A nanobody against a KTSC domain-containing protein

The target, a KTSC domain-containing protein from Flavobacteriaceae: MTRFFKVSILISILTITISCGGKDCNSIDGSFDNYKNAMQVIKSSDFKFSDNCNTGKSSWIYDAEYYSCDGNIGYLIIETKSKNYIHSGVPIEMWNEFKNADSFGKYYNRNLKGRFRLTL

The starting binder, a nanobody numbered sequentially along its chain: QVQLVESGGGLVQAGDSLRLSCAASGRTFSIYTIAWFRQAPGKEREFVAAIDVRFDVTYYADSVRGRFTISKDNAKNTVNLRMNSLKSEDTAIYYCAAIRSLVSLRRVRPESADYWGQGTQVTVSS

Co-folded model of the target and the binder:
């Protein structure tokens, strides 16, 4: 006469999601080896918000792109004829002001140039 | 309207190299990414490599990383895929695709593509 109490442990195997195909932008530590590395990380990461604007009316800004992990601050990438610029920590409000500016070049020079520097 | 034309496919031996080219024509100003995909018989179309055409940033599938190189040739307005150390498992139809949206390079999927080329056959014999 023996009683065996079997404790059934329901092991919930949490399937690691197959959607691990993208790098989470929250894992970006914000320090980069150089501008090339920063561009590689930004263009290969998943962001909550990404946007670009038509810079066709600008004489020197060929493209502008904005990438935000939290929808509040983000990276701003500016393409020009001679070189590219990466800004960090740009408020989404400034991105929206830039997109709607009468002159992209004037807005950039007044509000962004020399500011929001990428940490290298 | 963008037209993509692949070239450079063929029959080669294992260990050989091949260079594929993708020529884009039409209204290409809205294209941010050119990607190569491949489809082996009985398999789904799979990602190979992608390039951001403005900043020349690249991304590779793990199976080809270190063997394949994607690059842009501005003089010829082409995107090239140089394939070194070819293996029999690289045998497939290779497709060029163009993407108009800002998509992370590591998230490029067949569904991301707005335009497709006709494909070029690569056959690697042992």
């Amino acid at each position: 006469m023996t009683r065996f109490f079997k404790v059934s442990i329901l092991i919930s195997i949490l399937t690691i999601t197959i959607s691990c195909g993208g790098k989470d932008c929250n894992s970006i530590d914000g320090s980069f080896d150089n501008y090339k590395n920063a561009m590689q990380v930004i263009k290969s990461s998943d962001f909550k918000f990404s946007d670009n604007c038509n810079t066709g009316k600008s004489s020197w800004i060929y493209d502008a792109e904005y990438y935000s992990c939290d929808g509040n601050i983000g990276y701003l990438i500016i393409e020009t004829k001679s070189k590219n610029y990466i800004h960090s920590g740009v408020p989404i409000e400034m991105w929206n002001e830039f997109k709607n500016a009468d002159s992209f070049g004037k807005y950039y020079n007044r509000n962004l140039k020399g500011r929001f520097r990428l940490t290298l | 309207q963008v037209q993509l034309v692949e070239s450079g496919g063929g029959l080669v031996q294992a260990g050989d190299s091949l260079r594929l080219s993708c020529a884009a024509s039409g209204r290409t100003f809205s294209i941010y990414t050119i990607a190569w995909f491949r489809q082996a018989p009985g398999k789904e179309r799979e990602f190979v490599a992608a390039i951001d055409v403005r900043f020349d940033v690249t991304y590779y599938a793990d199976s080809v990383r270190g063997r394949f190189t994607i690059s842009k040739d501005n003089a010829k307005n082409t995107v090239n895929l140089r394939m070194n150390s070819l293996k029999s498992e690289d045998t497939a139809i290779y497709y060029c695709a163009a993407i108009r949206s800002l998509v992370s390079l590591r998230r490029v999927r067949p569904e991301s593509a707005d335009y497709w080329g006709q494909g070029t056959q690569v056959t690697v014999s042992s």

The site spanned a helix bearing the target's M39, Q40, K43 and S44, the loop at S45 and D46, and strands bearing the acidic D51, D63, E65 and E79. The binder met the strands with Y32 of CDR1, R54 and F55 of CDR2, and L102 of CDR3. The rest of its CDR2 and CDR3 contacts lay mainly along the helix and loop. All structures and effects described here were computed, not measured.

The first variant carried Y59→W, L105→F and R109→S, and its predicted grip on the target loosened greatly. No reliable pose emerged. The binder's L105 had lain against the target's K43 and shared a backbone hydrogen bond with it, whereas Y59 only grazed the target and R109 made no lasting contact. A bulkier ring at 105 may have disturbed that backbone pairing.

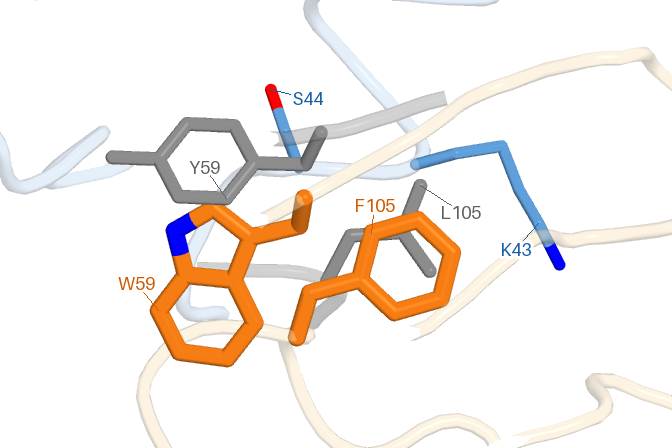
L105→F and Y59→W beside the target's K43 and S44, with old side chains gray, new ones orange and target residues blue. Each close-up shows one of several predicted models, with close polar atoms joined by dashes; the text counts only contacts that most of the models share.

With D52→E, Y59→S and L102→R, the modelled hold of the binder weakened sharply, and its placement became uncertain. Its D52 had formed a salt bridge with the target's K43, and L102 had rested on the target's D51, N52, E65 and Y67. Glutamate kept the charge but lengthened the reach, while arginine put a long, charged chain in place of a compact, nonpolar one. Either could have spoiled the fit.

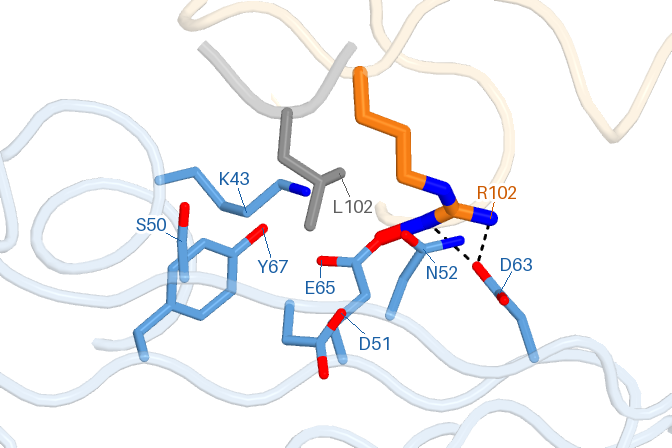
L102→R among the target's D51, N52, E65 and Y67.

The combination of Y32→R and S104→A was predicted to hurt binding badly. The binder's Y32 had hydrogen-bonded to the target's N52 and D63, and S104 to the target backbone at S44 and S45. Both hydroxyl groups were now gone, but without a dependable pose neither mutation could be singled out.

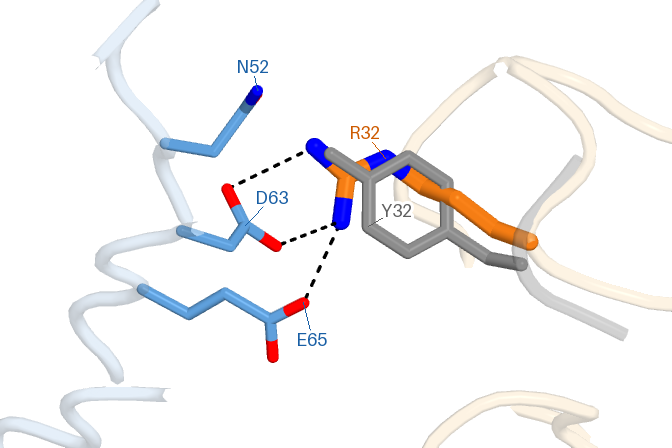
Y32→R near the target's N52, D63 and E65.

The binder was next altered by Y32→R and R107→Y, and its computed grip was thereby tightened. R32 stayed against the target's N52 and formed salt bridges with D63 and E65, a natural match for that acidic patch. In CDR3, Y107 gave up arginine's salt bridge to the target's D46 but lay against both D46 and D24, hydrogen-bonding to the latter. Arginine at 32 was evidently acceptable in this company. The variant became the working design.

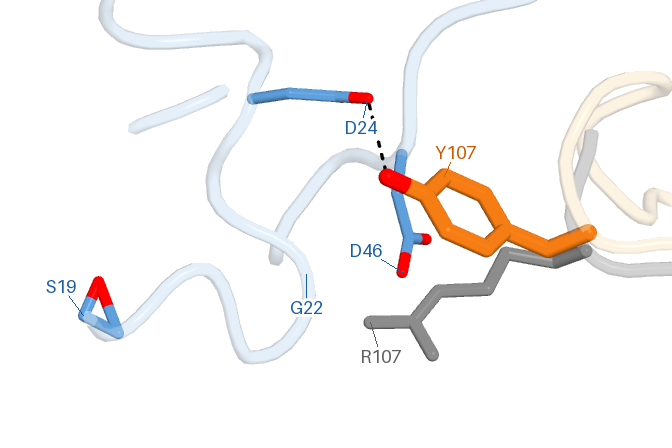
R107→Y beside the target's D24 and D46.

When R32→Y and V103→A were made, predicted recognition of the target deteriorated severely, leaving no trustworthy pose. Tyrosine could not supply the charge that R32 had offered the target's D63 and E65. It had sat at this interface in the starting design, however, so trimming the binder's V103 may also have mattered, although that residue only brushed the target's K43.

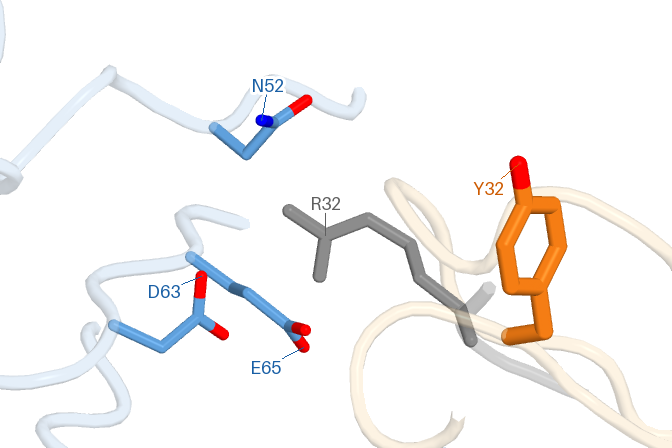
R32→Y, laid onto the working design's pose, near the target's N52, D63 and E65.

The modelled grip of the F55→H, S112→D variant tightened. The binder's F55 had spread across the target's M39, E65, I77, E79 and N84, while the smaller histidine kept to M39 and I77. Nearby, the binder's R54 regained its salt bridge to E79, and L102 its contact with Y67. A more polar ring may have suited this partly acidic surface, though D112, which made no consistent contact, could have contributed indirectly. Both mutations entered the working design.

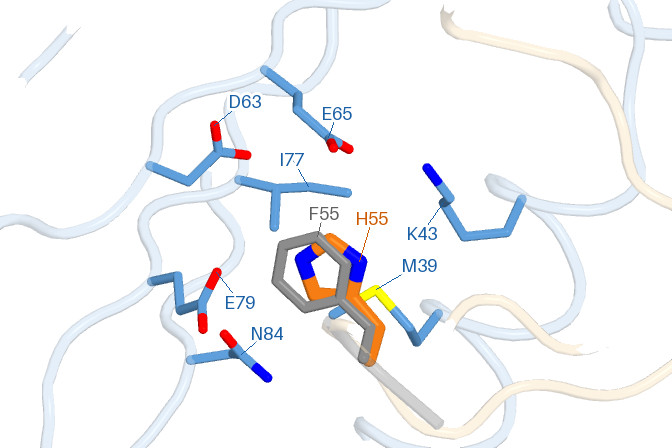
F55→H among the target's M39, E65, I77, E79 and N84.

With Y59→Q and R106→H, the expected hold on the target loosened markedly. Q59, like the tyrosine, stayed at the fringe of the interface. The binder's R106 had formed a salt bridge with the target's D24, whereas the shorter, largely neutral histidine lay against G22, K23 and S44. The neighboring Y107 also lost its hydrogen bond to D24 and its contact with D46, suggesting that these CDR3 residues worked together.

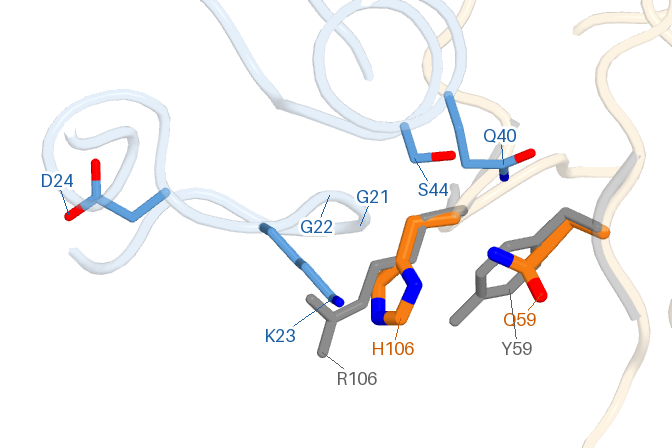
R106→H and Y59→Q near the target's G22, K23, D24, Q40 and S44.

The L102→P and Y107→L pair did great harm to predicted binding. The binder's P102 kept most of leucine's partners and made a backbone hydrogen bond to the target's S50, but no longer reached E65. L107 touched D46 without engaging D24, and the binder's R106 lost its salt bridge there as well. The release of the target's D24 was a plausible cause, as was the constraint proline placed on CDR3.

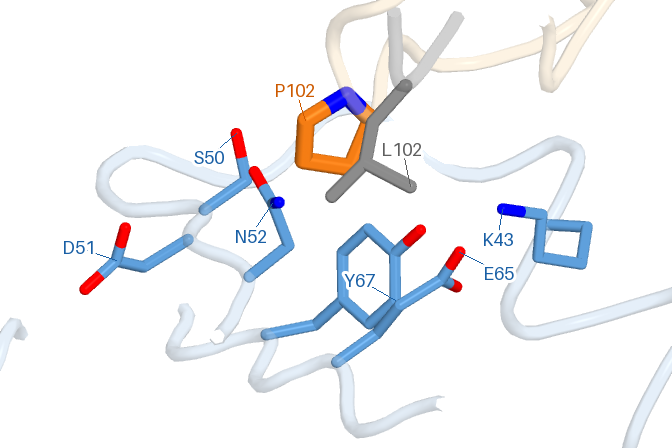
L102→P among the target's S50, D51, N52, E65 and Y67.

The binder was then given V57→Q and V103→D. Its computed grip was greatly loosened, and no pose could be trusted. The binder's V57 had nestled against M39, Q40 and K43 on the target helix, where a longer, polar glutamine probably fitted less well. Aspartate at 103 also put a charge where a nonpolar side chain might have been supporting CDR3.

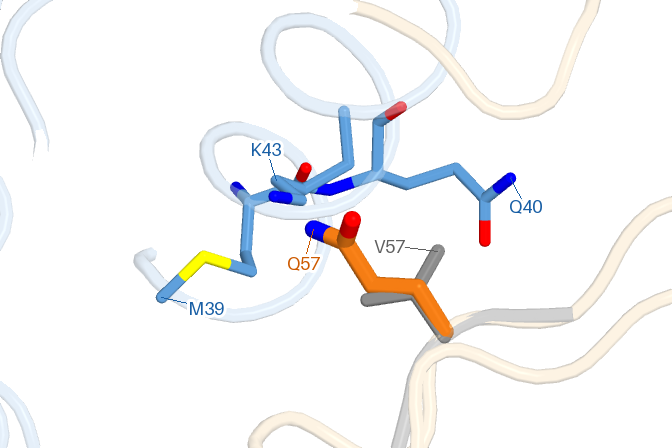
V57→Q, laid onto the working design's pose, beside the target's M39, Q40 and K43.

Once F29→L, L102→Y and Y107→M were introduced, modelled recognition declined steeply, with no settled pose. Tyrosine may have been too large for leucine's seat on the target strands, and methionine lacked the hydroxyl that had been available to the target's D24. The binder's F29 had no regular target contact, so any effect there was presumably on the shape of CDR1.

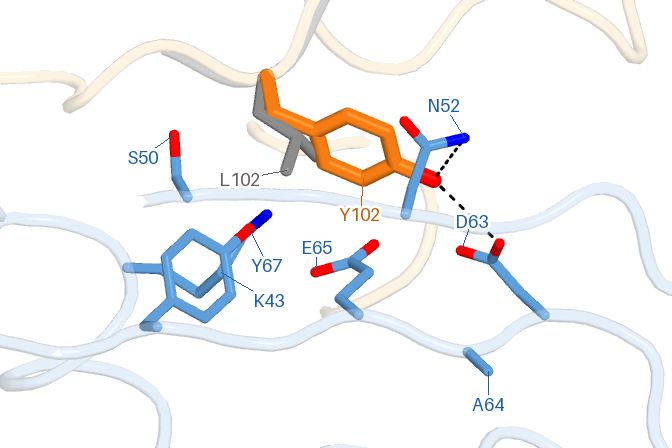
L102→Y near the target's S50, N52, E65 and Y67.

The predicted grip of the H55→G, Y107→R variant slackened considerably. Without a side chain, the binder's position 55 only skimmed the target's M39 and N84 and left I77. R107 recovered the original salt bridge to the target's D46 but did not reach D24. The restored charge pair apparently could not make up for losing both rings.

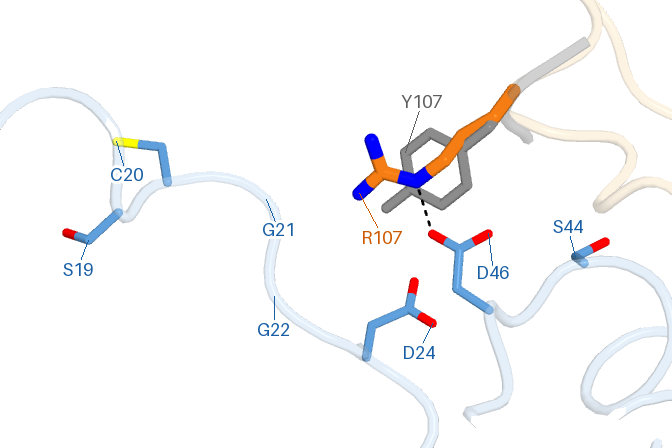
Y107→R near the target's D24, S44 and D46.

With L105→A and Y107→V, the computed hold became far weaker, and the binder shifted on the target. A105 lay against the target's S44, having lost leucine's backbone hydrogen bond to K43, while V107 found no lasting partner. The binder's H55 left the target's I77 for K43. Shortening both side chains seemed to have let CDR3 slip from its place along the helix.

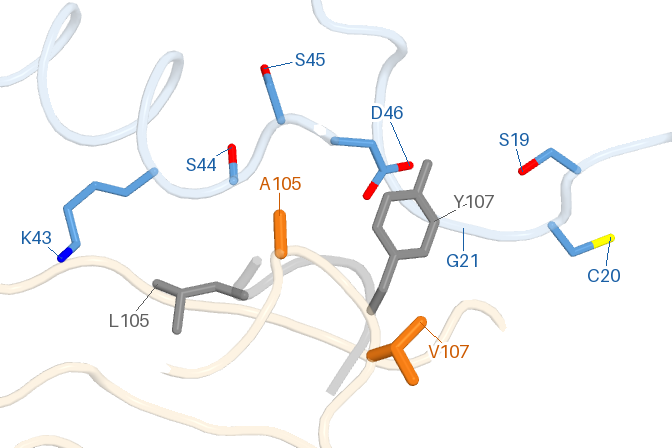
Y107→V and L105→A near the target's K43, S44, S45 and D46.

The R32→K and Y107→E mutations were predicted to impair binding heavily, and they yielded no reliable pose. Glutamate at the binder's 107 would have faced the target's D24 and D46, making repulsion likely. Lysine kept the positive charge at 32 but lacked the broad guanidinium group with which arginine had engaged the target's D63 and E65.

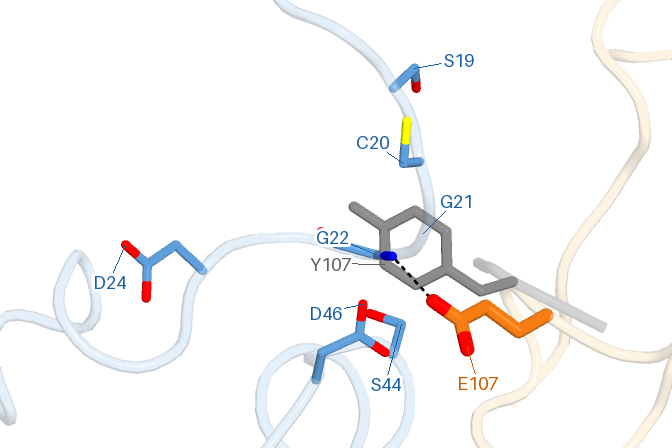
Y107→E near the target's D24 and D46.

The binder was altered by H55→Y and Y107→S, and its expected grip stayed about as it was. Y55 covered the target's M39, E65, I77, E79 and N84 and hydrogen-bonded to D63. S107 left the target's D24 but hydrogen-bonded to D46, as the binder's S104 now did too. Either both substitutions were tolerated or a gain at one offset a loss at the other. The working design kept H55 and Y107.

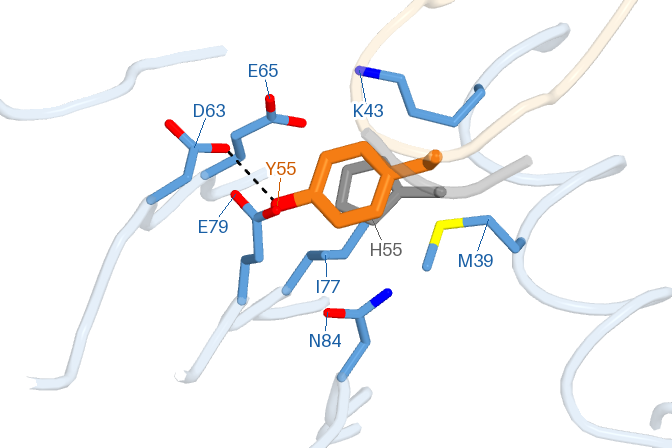
H55→Y among the target's M39, D63, E65, I77, E79 and N84.

When D52→G and L102→A were made, predicted recognition fell off sharply. Glycine removed the binder's salt bridge to the target's K43. A102 made backbone hydrogen bonds to the target's S50 and N52 but lost leucine's packing on S50 and D51, and the binder's Y107 lost its hydrogen bond to D24. The new backbone bonds were apparently poor compensation for the missing side chains.

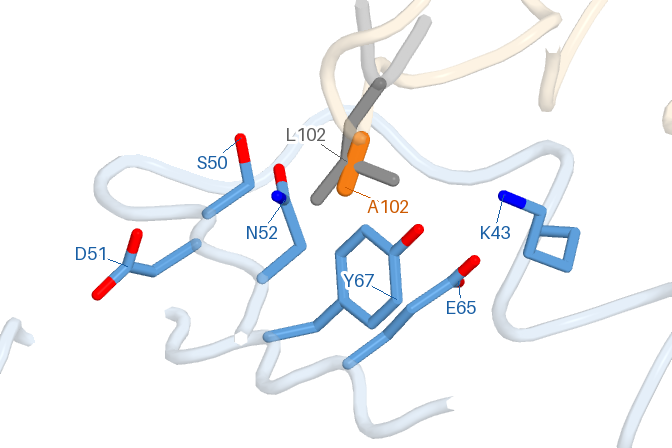
L102→A among the target's S50, D51, N52, E65 and Y67.

The modelled grip of the T58→W, Y59→H, S104→A variant grew tighter. W58 kept the backbone hydrogen bond to the target's Q40 and lay against K36, where an indole ring could suit the long lysine chain. The binder's D56 and V57 also gained contacts with K36, while H59 stayed clear of the target. A104 traded serine's hydrogen bonds for packing on the target's S45 and D46. Wider coverage of the helix was a plausible source of the gain, though no mutation was isolated. All were carried into the working design.

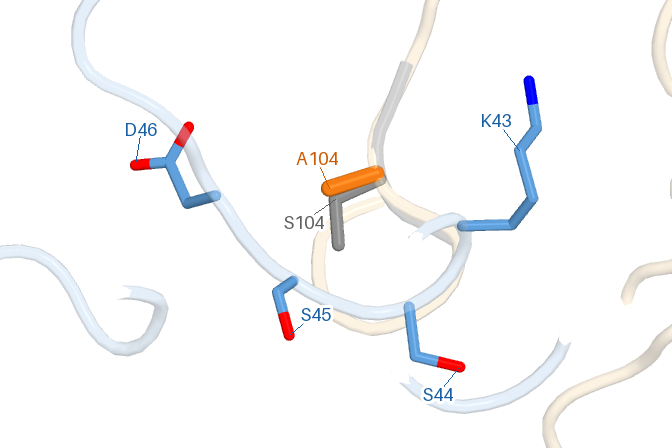
S104→A beside the target's K43, S44, S45 and D46.

With D52→Y, R54→K and A104→N, the predicted hold loosened drastically, and the pose became uncertain. Tyrosine could not replace the binder's salt bridge to the target's K43, and lysine changed the geometry of the one to E79. Asparagine may also have crowded the target's S45 and D46, where alanine and serine had both fitted.

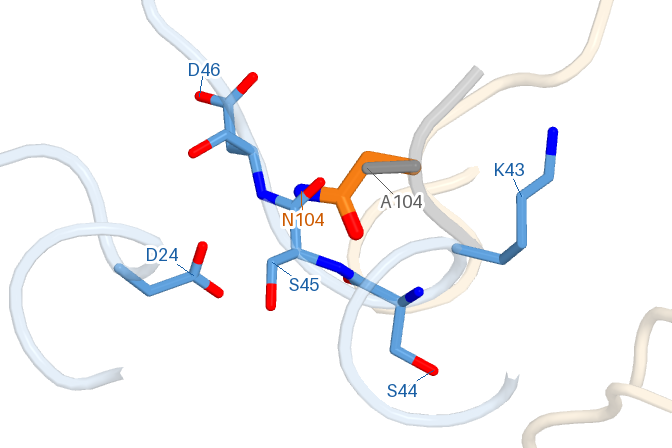
A104→N, laid onto the working design's pose, near the target's S44, S45 and D46.

The combination of R32→K, D56→Y and L102→R greatly damaged computed binding, and no dependable pose was found. The binder's D56 had held the target's K36 through a backbone hydrogen bond and a salt bridge, and tyrosine removed the charge. K32 and R102 had each appeared in another poorly placed variant, but never alone, so their separate effects remained unknown.

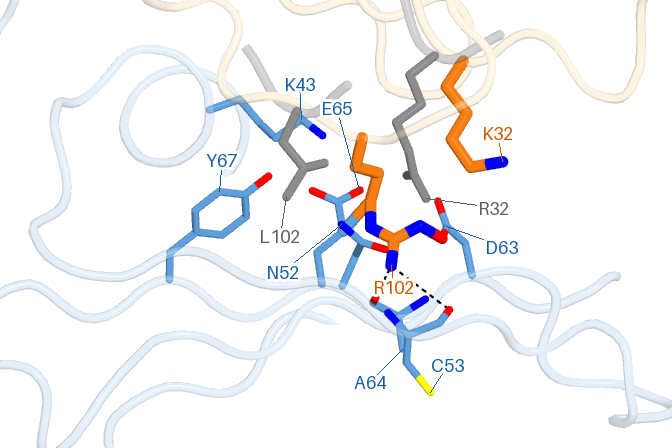
L102→R and R32→K near the target's N52, D63, E65 and Y67.

The best design overall carried Y32→R, F55→H, T58→W, Y59→H, S104→A, R107→Y and S112→D. It was predicted to bind far better than the starting nanobody, with a confidently modelled interface.

Its sequence: QVQLVESGGGLVQAGDSLRLSCAASGRTFSIRTIAWFRQAPGKEREFVAAIDVRHDVWHYADSVRGRFTISKDNAKNTVNLRMNSLKSEDTAIYYCAAIRSLVALRYVRPEDADYWGQGTQVTVSS

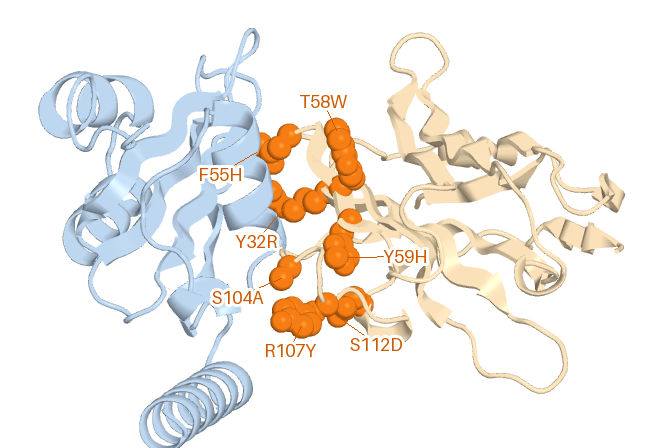
The final complex, with the target pale blue, the binder pale orange and the side chains that differ from the start as orange spheres.

The predictions favored a binder that answered the target's charges in turn: R32 against the target's D63 and E65, R54 against E79, R106 against D24, and D52 and D56 against K43 and K36. Between these pairs they favored close packing, with the binder's V57, W58 and L105 along the target helix, L102 on the strands around N52 and Y67, and a ring at 55, histidine or perhaps tyrosine, over M39. Position 104 accommodated a small side chain, though alanine appeared in both a gain and a loss. Position 107 did best with tyrosine reaching the target's D24 and D46, with serine a possible alternative alongside Y55.

The predictions disfavored variants that removed or reshaped those charge pairs, replaced the binder's V57, L102, V103 or L105, stripped the ring from 55, or put an aliphatic or acidic side chain at 107. Because every variant combined mutations, these preferences were inferences from recurring patterns, and none was established for a single residue alone.